# Mutating a minibinder against a Mycoplasmopsis anatis protein

The target was phosphatidylinositol-4-phosphate 5-kinase from Mycoplasmopsis anatis.

Target sequence: MKAIYNKNTNTIVVKFKSTNGTIKKDELKILPLNDNKTYVLNGERKLSNEKDGLLVKSYYNEKGQLHGEQTEYYDNNRAFQNVKRITNWNNNRKHGVETYYYESKTTEKLYNWENGLANGIWYEYYDIKIDGVTYKKSQKTYKNGVKHGKFNEWYENKDEMSPTVYYLNGKKVTEPDFIQNNNKDIY

Starting binder sequence: MDDDFDDDEYEFDPNSDPEIAALLEGLAQDEEALEQADDDDEDEEISDRITQSLNRIITKLLGQLDQ

Co-folded model of the target and the binder:
């Protein structure tokens, strides 16, 4: 098994054996640092299965940190893979939207991040039903990494929502206390 | 043939360096763990390890060109 560096493209290709014995290929764009002895990832990284099917596509900034959009794929050991997850990174921290997909290609999870902390509404969905309809599984609100807002869950049979749970600054509160305090904090 | 396309390619045996071999083994384990992870804190930790491993692998491999 070999690793190949191409100086013209600043790309290293490394093949390695996965835990199940199959061969994977990592294609890495690189940049020398100021000391000309240390190198970092910079640009696109592609991980593929032995059929050249893409498994992960990531991007790295000039400091060798995860940055921008990362796409992960379901591995069916084929040249074409369905998207499993899209993650947005800012300097090694999740930032913006993270979306998970079922193999049906419908949304499983949609999470909002700010610099590595849950921030905004987190959605989860059941897989698409035989009637072609998708149904919400949960909706949970976070602020700065803590529960802050409404927490709702739905039964899979779509008959009813579980009682809403209310949080302020990571603490479970009553509905009256939530209504009284939540809008004053947002002003 | 007058093809110098391969003049700028360097070939390595990563198993000739025990540290690179260990990093590749850990990378394989971390990639599998990331695929199976359901915990977002675990995802960031595993991704950080993968990034560190890849950066060290490339530095170790390219360091051999100065030999």
């Amino acid at each position: 098994m070999k690793a190949i560096y191409n100086k013209n493209t600043n790309t290293i290709v490394v093949k390695f054996k996965s835990t199940n014995g199959t061969i994977k290929k990592d294609e890495l764009k690189i940049l020398p640092l100021n000391d000309n002895k240390t190198y970092v990832l910079n640009g696109e990284r592609k991980l593929s299965n032995e059929k050249d099917g893409l498994l992960v596509k990531s991007y790295y900034n000039e400091k060798g940190q995860l940055h921008g959009e990362q796409t992960e794929y379901y591995d069916n050991n084929r040249a074409f893979q369905n998207v499993k997850r899209i993650t947005n990174w800012n300097n090694n921290r999740k930032h913006g939207v993270e979306t998970y997909y079922y193999e049906s290609k419908t949304t499983e999870k949609l999470y909002n991040w700010e610099n590595g902390l849950a921030n905004g509404i987190w959605y989860e969905y059941y897989d698409i039903k035989i009637d072609g309809v998708t149904y919400k599984k949960s909706q949970k609100t976070y602020k700065n990494g803590v529960k802050h807002g409404k927490f709702n869950e739905w039964y899979e049979n779509k008959d009813e929502m579980s009682p809403t749970v209310y949080y302020l600054n990571g603490k479970k509160v009553t509905e009256p206390d939530f209504i009284q305090n939540n809008n004053k904090d947002i002003y | 043939m007058d093809d110098d396309f391969d003049d700028d390619e360097y070939e390595f045996d990563p198993n000739s360096d025990p540290e690179i071999a260990a990093l590749l083994e850990g990378l394989a384990q971390d990639e599998e763990a990331l695929e199976q992870a359901d915990d977002d804190d675990e995802d960031e930790e595993i991704s950080d390890r993968i990034t560190q491993s890849l950066n060290r692998i490339i530095t170790k491999l390219l360091g051999q060109l100065d030999q």

All structures and effects on binding described here were predicted by computation, not measured.

## 1. E9→L

As I read the prediction, E9→L was a non-event for binding. On the binder's strand, glutamate had rested against target I4 and N6, whereas leucine reached only N6. Neither the charge nor the I4 contact seemed essential, and the starting design remained the template for further mutations.

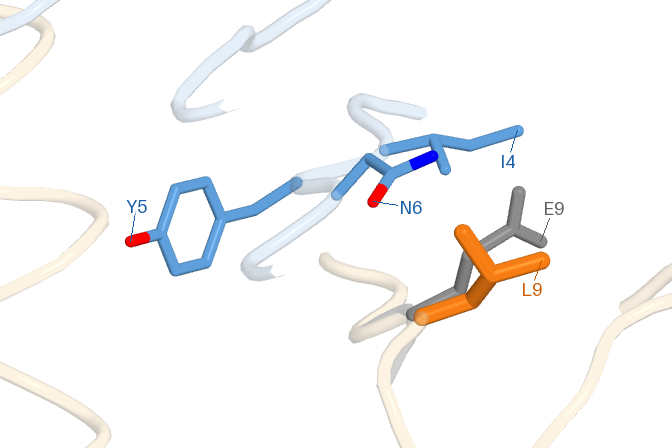
E9→L beside target I4, Y5 and N6, with the old side chain gray, the new one orange and target residues blue. In every panel, a dashed line is a polar contact in that particular model; the text follows the consensus of the predictions, so the two can differ.

## 2. F12→K/L24→M/T51→M

The predicted effect of F12→K/L24→M/T51→M on binding was strongly negative. In the template, strand residue F12 paired its backbone with target A3 and laid its ring against A3 and Y5. L24 in helix 1 touched target V14, and T51 in helix 2 hydrogen-bonded to target Y60.

The mutant could not be placed reliably on the target and was discarded. Putting a charge where a ring had covered nonpolar surface was a plausible cause, but F12→K was never tested alone.

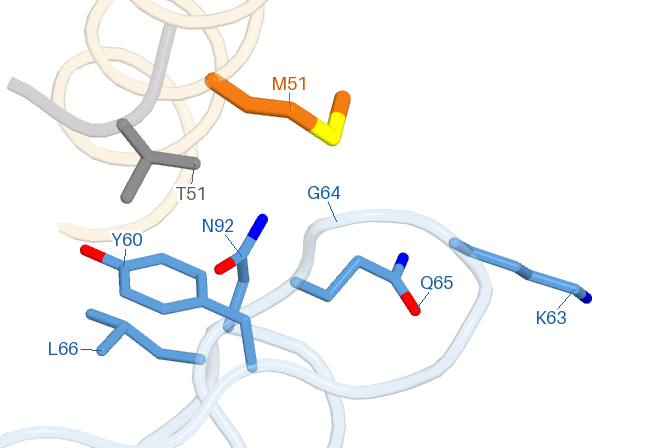
T51→M with target Y60, G64, L66 and N92.

## 3. P14→L

For P14→L, the computed verdict was stabilizing for binding. In the loop after the binder's strand, proline had contacted only target K2. Leucine lay against target M1, K2 and A3 and made a backbone-to-backbone hydrogen bond with M1. Proline lacks an amide hydrogen and restricts the backbone, so replacing it probably let the strand pairing extend.

Elsewhere, binder D40 gained a salt bridge to target R85, while F12 and L24 lost contact with target Y5 and V14, respectively. This mutant became the template.

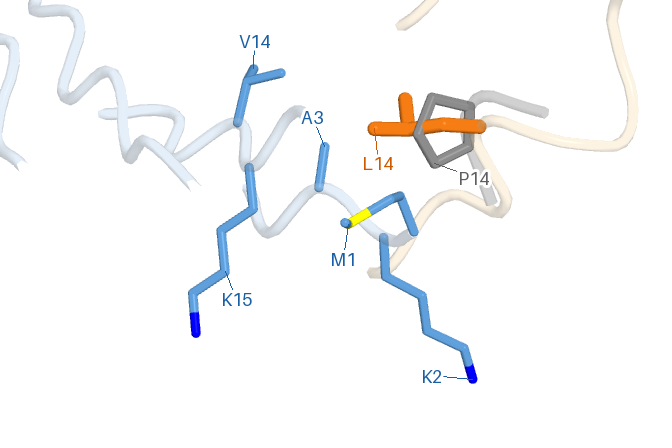
P14→L beside target M1, K2 and A3.

## 4. L14→F

Consider L14→F: relative to the template, predicted affinity was lowered. Phenylalanine kept the backbone bond to target M1 and the contacts with M1, K2 and A3, and binder N15 even gained a hydrogen bond to that methionine's backbone. The contacts did not explain the loss, and leucine stayed.

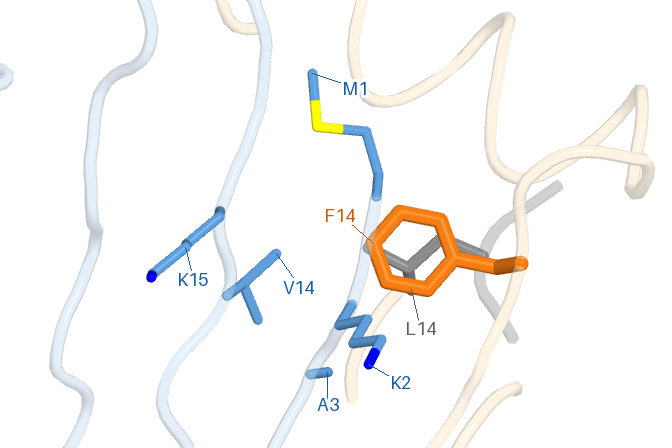
L14→F beside target M1, K2 and A3.

## 5. L24→M

L24→M was expected to weaken binding. In the current template, this helix 1 leucine leaned on target F16, and methionine reached both F16 and V14. However, binder L27, A28 and E44 lost their close fit against target F16, S18 and R93, respectively. The longer side chain may have shifted the helices, costing more than it added. L24 was retained.

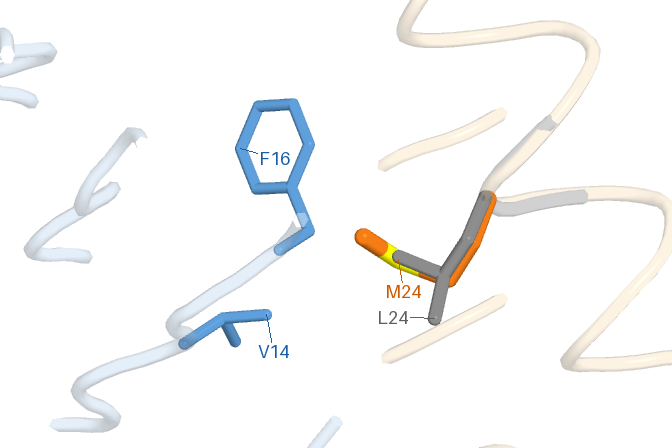
L24→M with target V14 and F16.

## 6. D8→E

To my eye, D8→E made no real difference to modelled binding. In the loop before the binder's strand, glutamate gave up aspartate's hydrogen bond to target N8 but still touched it and kept the backbone pairing with target K7. The lost bond apparently mattered little, and the template was unchanged.

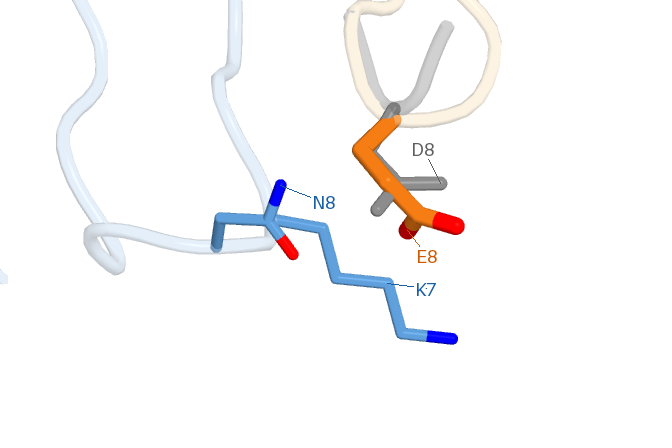
D8→E next to target K7 and N8.

## 7. D2→V

The computed effect of D2→V on binding was neutral. Neither side chain, near the binder's N-terminus, made lasting contact with the target, which probably explained why removing a charge went unnoticed. The mutation was not kept.

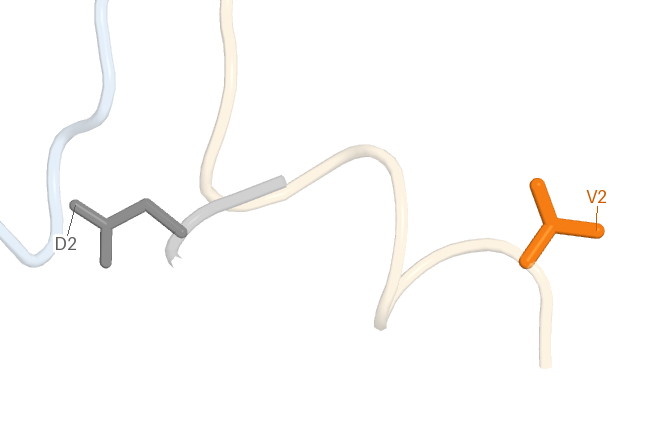
D2→V, with the old binder laid onto the new pose and no target residue close enough to draw.

## 8. N15→D/D43→R/G63→N

The verdict on N15→D/D43→R/G63→N was a predicted stabilization of binding. Binder loop residue 15 went from grazing target M1 to hydrogen-bonding with its backbone. In helix 2, G63 had only brushed target Y39, whereas asparagine bonded to the backbone of target K37.

Also in helix 2, D43 had formed salt bridges with target R85 and K94 while sitting near the like-charged E98. Arginine instead bridged to target E72, close to the positive R85. Binder F12 regained target Y5, while E31 lost target L47 and D40 lost its bonds to target R85 and Y100.

The new bonds to the target's backbone may have helped, but no single mutation could be credited. All three entered the template.

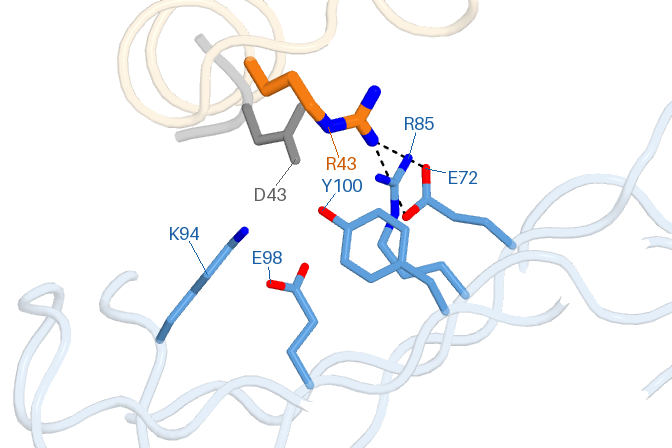
D43→R among target E72, R85, K94, E98 and Y100.

## 9. D15→M

With D15→M, predicted affinity was neither raised nor lowered. The binder loop exchanged a hydrogen bond to the backbone of target M1 for side-chain packing against the same residue. The two interactions may have been of similar worth, and D15 stayed.

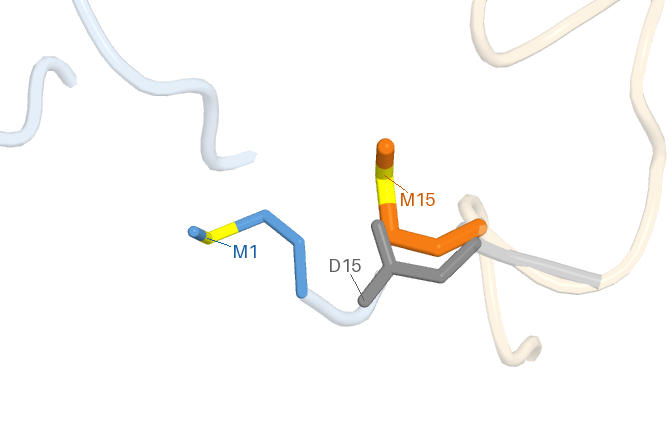
D15→M beside target M1.

## 10. E32→D

E32→D was expected to leave binding as it was. The helix 1 glutamate had rested on target T19 and hydrogen-bonded to it, while the shorter aspartate scarcely reached it. Polar contacts compete with water, so this one may have offered little net benefit. The template kept E32.

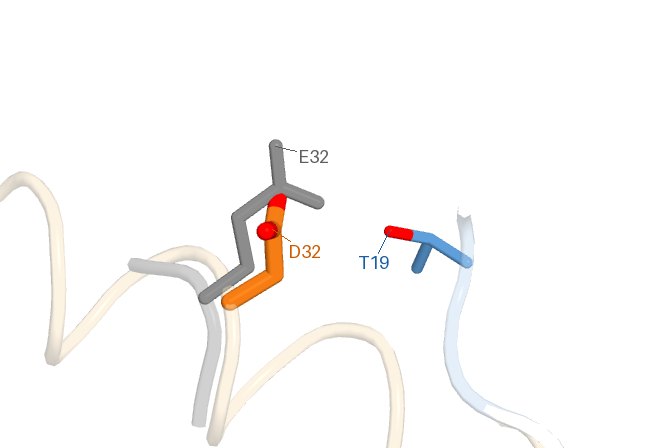
E32→D near target T19.

## 11. E32→D/S47→N/D48→L

As I saw it, E32→D/S47→N/D48→L was a non-event for predicted binding. This time binder D32 hydrogen-bonded to target T19, including its backbone, and formed a salt bridge with target K24. In helix 2, residue 47 went from skimming target L66 to bonding with Q70 and touching W89. Binder L48 met target N92, where aspartate had lacked a steady partner.

Other contacts appeared too, but binder D40 lost its salt bridge to target K94. A busier interface did not amount to a better one, and the template stood.

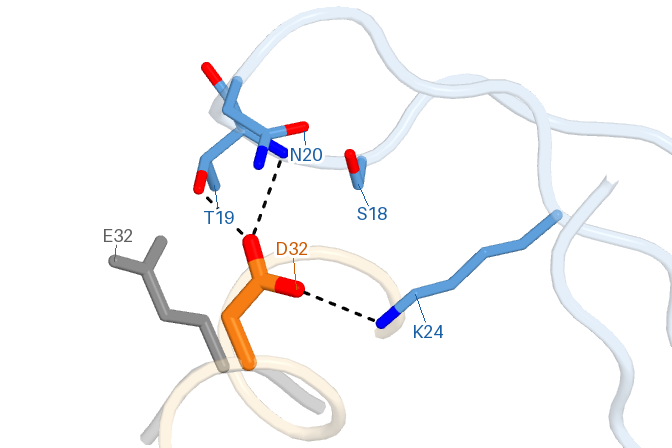
E32→D with target S18, T19, N20 and K24.

## 12. S47→N

The modelled effect of S47→N alone on binding was negative. Asparagine pressed against target L66, which serine had only skimmed, without the Q70 and W89 contacts of the previous mutant. Binder E31 and T51 gained contact with target L47 and Y60, so the contacts gave no clear reason for the loss. The companion mutations in mutant 11 had perhaps accommodated or offset the asparagine. S47 stayed.

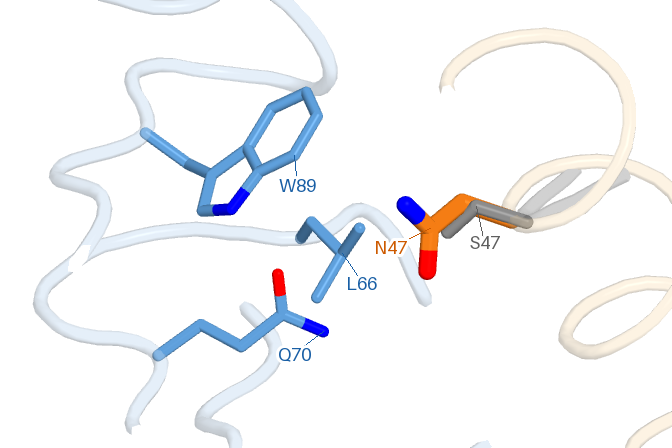
S47→N among target L66, Q70 and W89.

## 13. L14→R/E44→L/N55→R

For L14→R/E44→L/N55→R, the computed verdict was destabilizing. Binder R14 hydrogen-bonded to the backbones of target M1 and K15, but lost leucine's backbone pairing with M1 and its contacts with target K2 and A3. In helix 2, L44 traded a salt bridge with target R93 for contact with W89, and R55 still touched target V40 but lost the bond to the L41 backbone.

Binder I58 gained target I12, while L54 and L62 slipped off target L41 and I30. Any of the losses could have contributed, and the mutant was dropped.

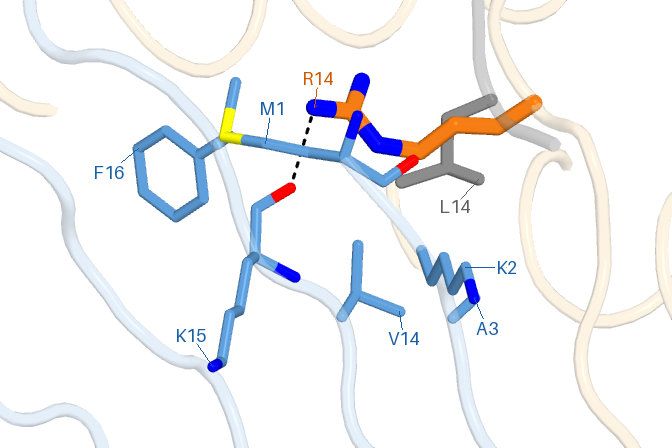
L14→R with target M1, K2, A3 and K15.

## 14. D3→R

Consider D3→R: modelled affinity neither rose nor fell. This N-terminal binder position had no stable target partner before or after, so even a charge reversal seemed to have little to act on. The template was unchanged.

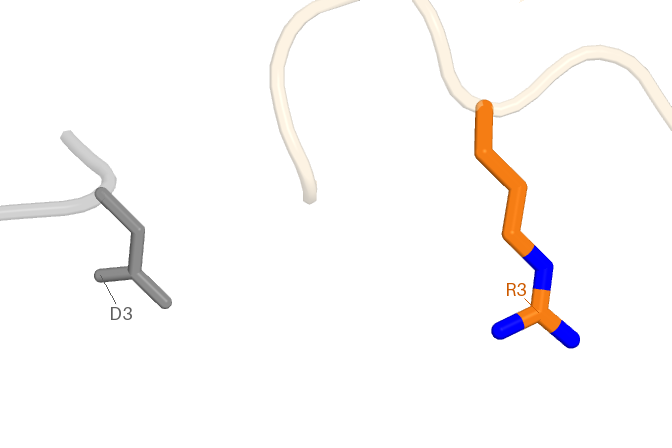
D3→R, with the old binder overlaid on the new pose and no target residue near enough to show.

## 15. D8→L/D15→S/R43→Q

D8→L/D15→S/R43→Q was expected to weaken binding. Binder L8 kept the backbone pairing with target K7 but leaned on K7 instead of N8, and S15 lost the bond to the backbone of target M1. Binder Q43 replaced the salt bridge to target E72 with hydrogen bonds to R85 and K94.

New contacts from binder E44 and T51 to target W89 and Y60 apparently did not compensate. The mutations' separate effects were unresolved, and none was kept.

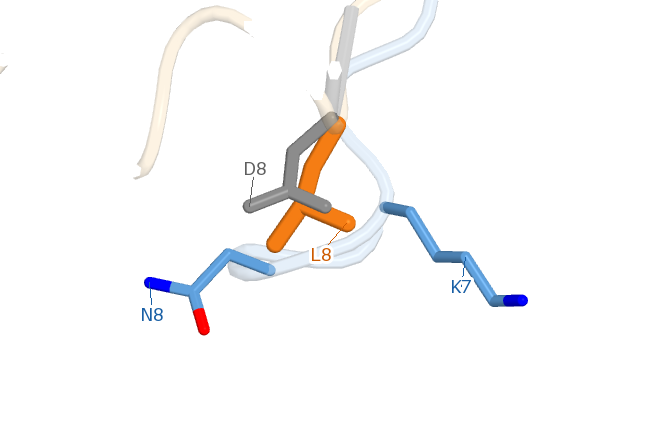
D8→L next to target K7 and N8.

## 16. E31→N/R43→T/N55→Q

By my reading, E31→N/R43→T/N55→Q left predicted binding where it was. In helix 1, N31 gave up a salt bridge to target R45 but also escaped the like charge of target D26. Similarly, binder T43 shed both the attraction to target E72 and the repulsion from R85, bonding to K94 instead. Binder Q55 preserved the bond to the backbone of target L41.

Binder L34 also picked up target E72 and R85, and D38 bridged to target K109. Gains and losses plausibly cancelled, and the template stayed.

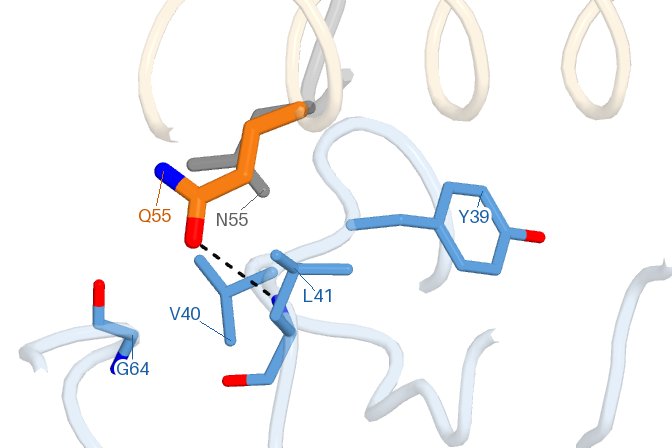
N55→Q with target Y39, V40, L41 and G64.

## 17. D8→N/L14→K/N55→A

The predicted effect of D8→N/L14→K/N55→A on binding was negative. Binder positions 8 and 14 both lost steady contact, including their backbone pairing with target K7 and M1, and D15 let go of target M1 too. Alanine at binder position 55 could not supply the side-chain bond to target L41, and L62 left target I30.

Although binder L24 and T51 gained contacts, the strand seemed to have frayed at both ends while helix 2 loosened. The mutant was set aside.

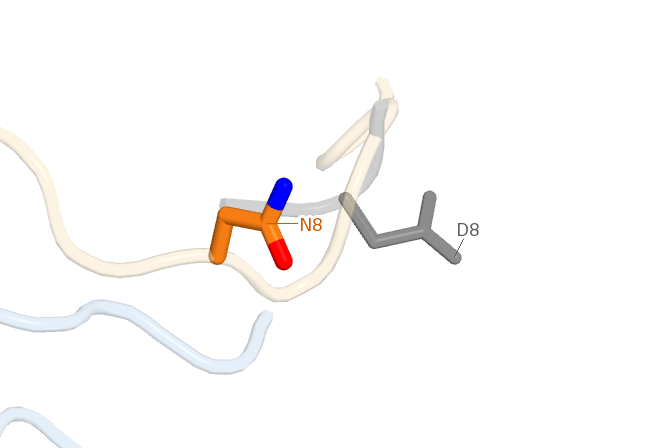
D8→N, with the old binder superimposed on the new pose and no target residue within drawing range.

## 18. E32→K/E44→S/L62→M

E32→K/E44→S/L62→M was computed to destabilize binding. Binder K32 lost the hydrogen bond to target T19, and S44 lost the salt bridge to target R93. In helix 2, M62 kept leucine's contacts with target Y5, I30 and Y39 and added I12. Binder I58 also gained target I12, while Y10 lost target K7.

Since mutant 10 had tolerated losing the T19 bond, the missing salt bridge or the new positive charge seemed likelier causes, though neither was isolated. The template was retained.

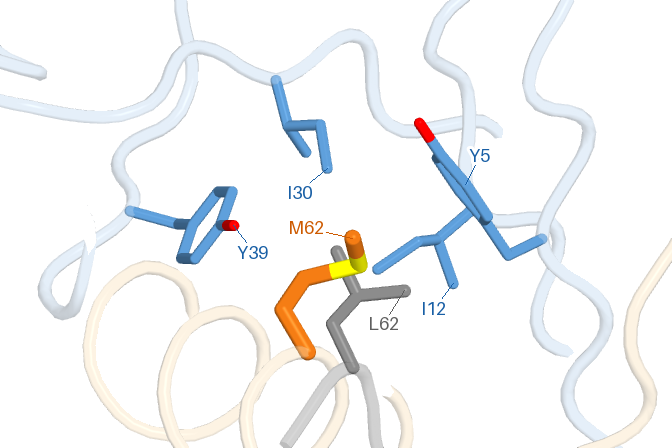
L62→M among target Y5, I12, I30 and Y39.

## What the predictions favored

The best design was mutant 8, which carried P14→L/N15→D/D43→R/G63→N relative to the start.

Final sequence: MDDDFDDDEYEFDLDSDPEIAALLEGLAQDEEALEQADDDDEREEISDRITQSLNRIITKLLNQLDQ

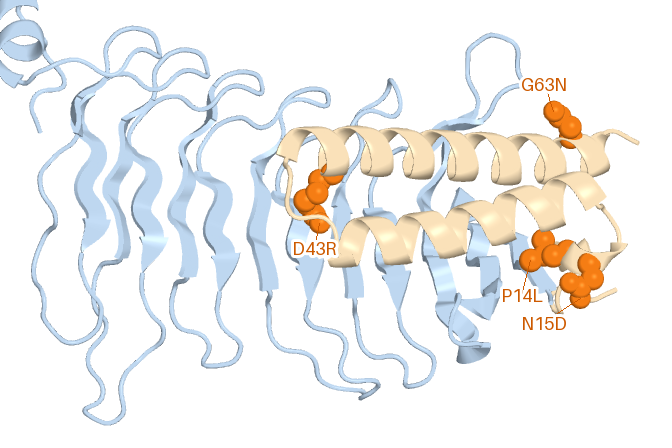
The final complex, with the target pale blue, the binder pale orange and side chains that differ from the start as orange spheres.

The predictions favored backbone pairing from binder positions 8, 10, 12 and 14 to target K7, Y5, A3 and M1, with aromatic side chains at 10 and 12. Leucine at 14 was the only gain traced to one mutation, outperforming both proline and phenylalanine.

The favored helices presented nonpolar faces: binder L24, L27 and A28 covered target F16, while L54, I58, L62 and L65 covered target L28, L41, I30, Y39 and Y5. Beside them, polar binder residues N55, T59 and N63 bonded to the target's backbone, as did D15 in the loop. Acidic D40 and E44 met target K94 and R93. Binder position 43 faced mixed charges, and its arginine was replaceable in one combination. Positions 2, 3, 8, 9, 15 and 32 tolerated the single mutations tried.

The predictions argued against methionine at binder position 24 and asparagine at 47 on its own. With less certainty, because these came only in combinations, they also disfavored a positive charge at 12 or 14, removing the acid at 44, and side chains at 55 that lost the hydrogen bond to target L41.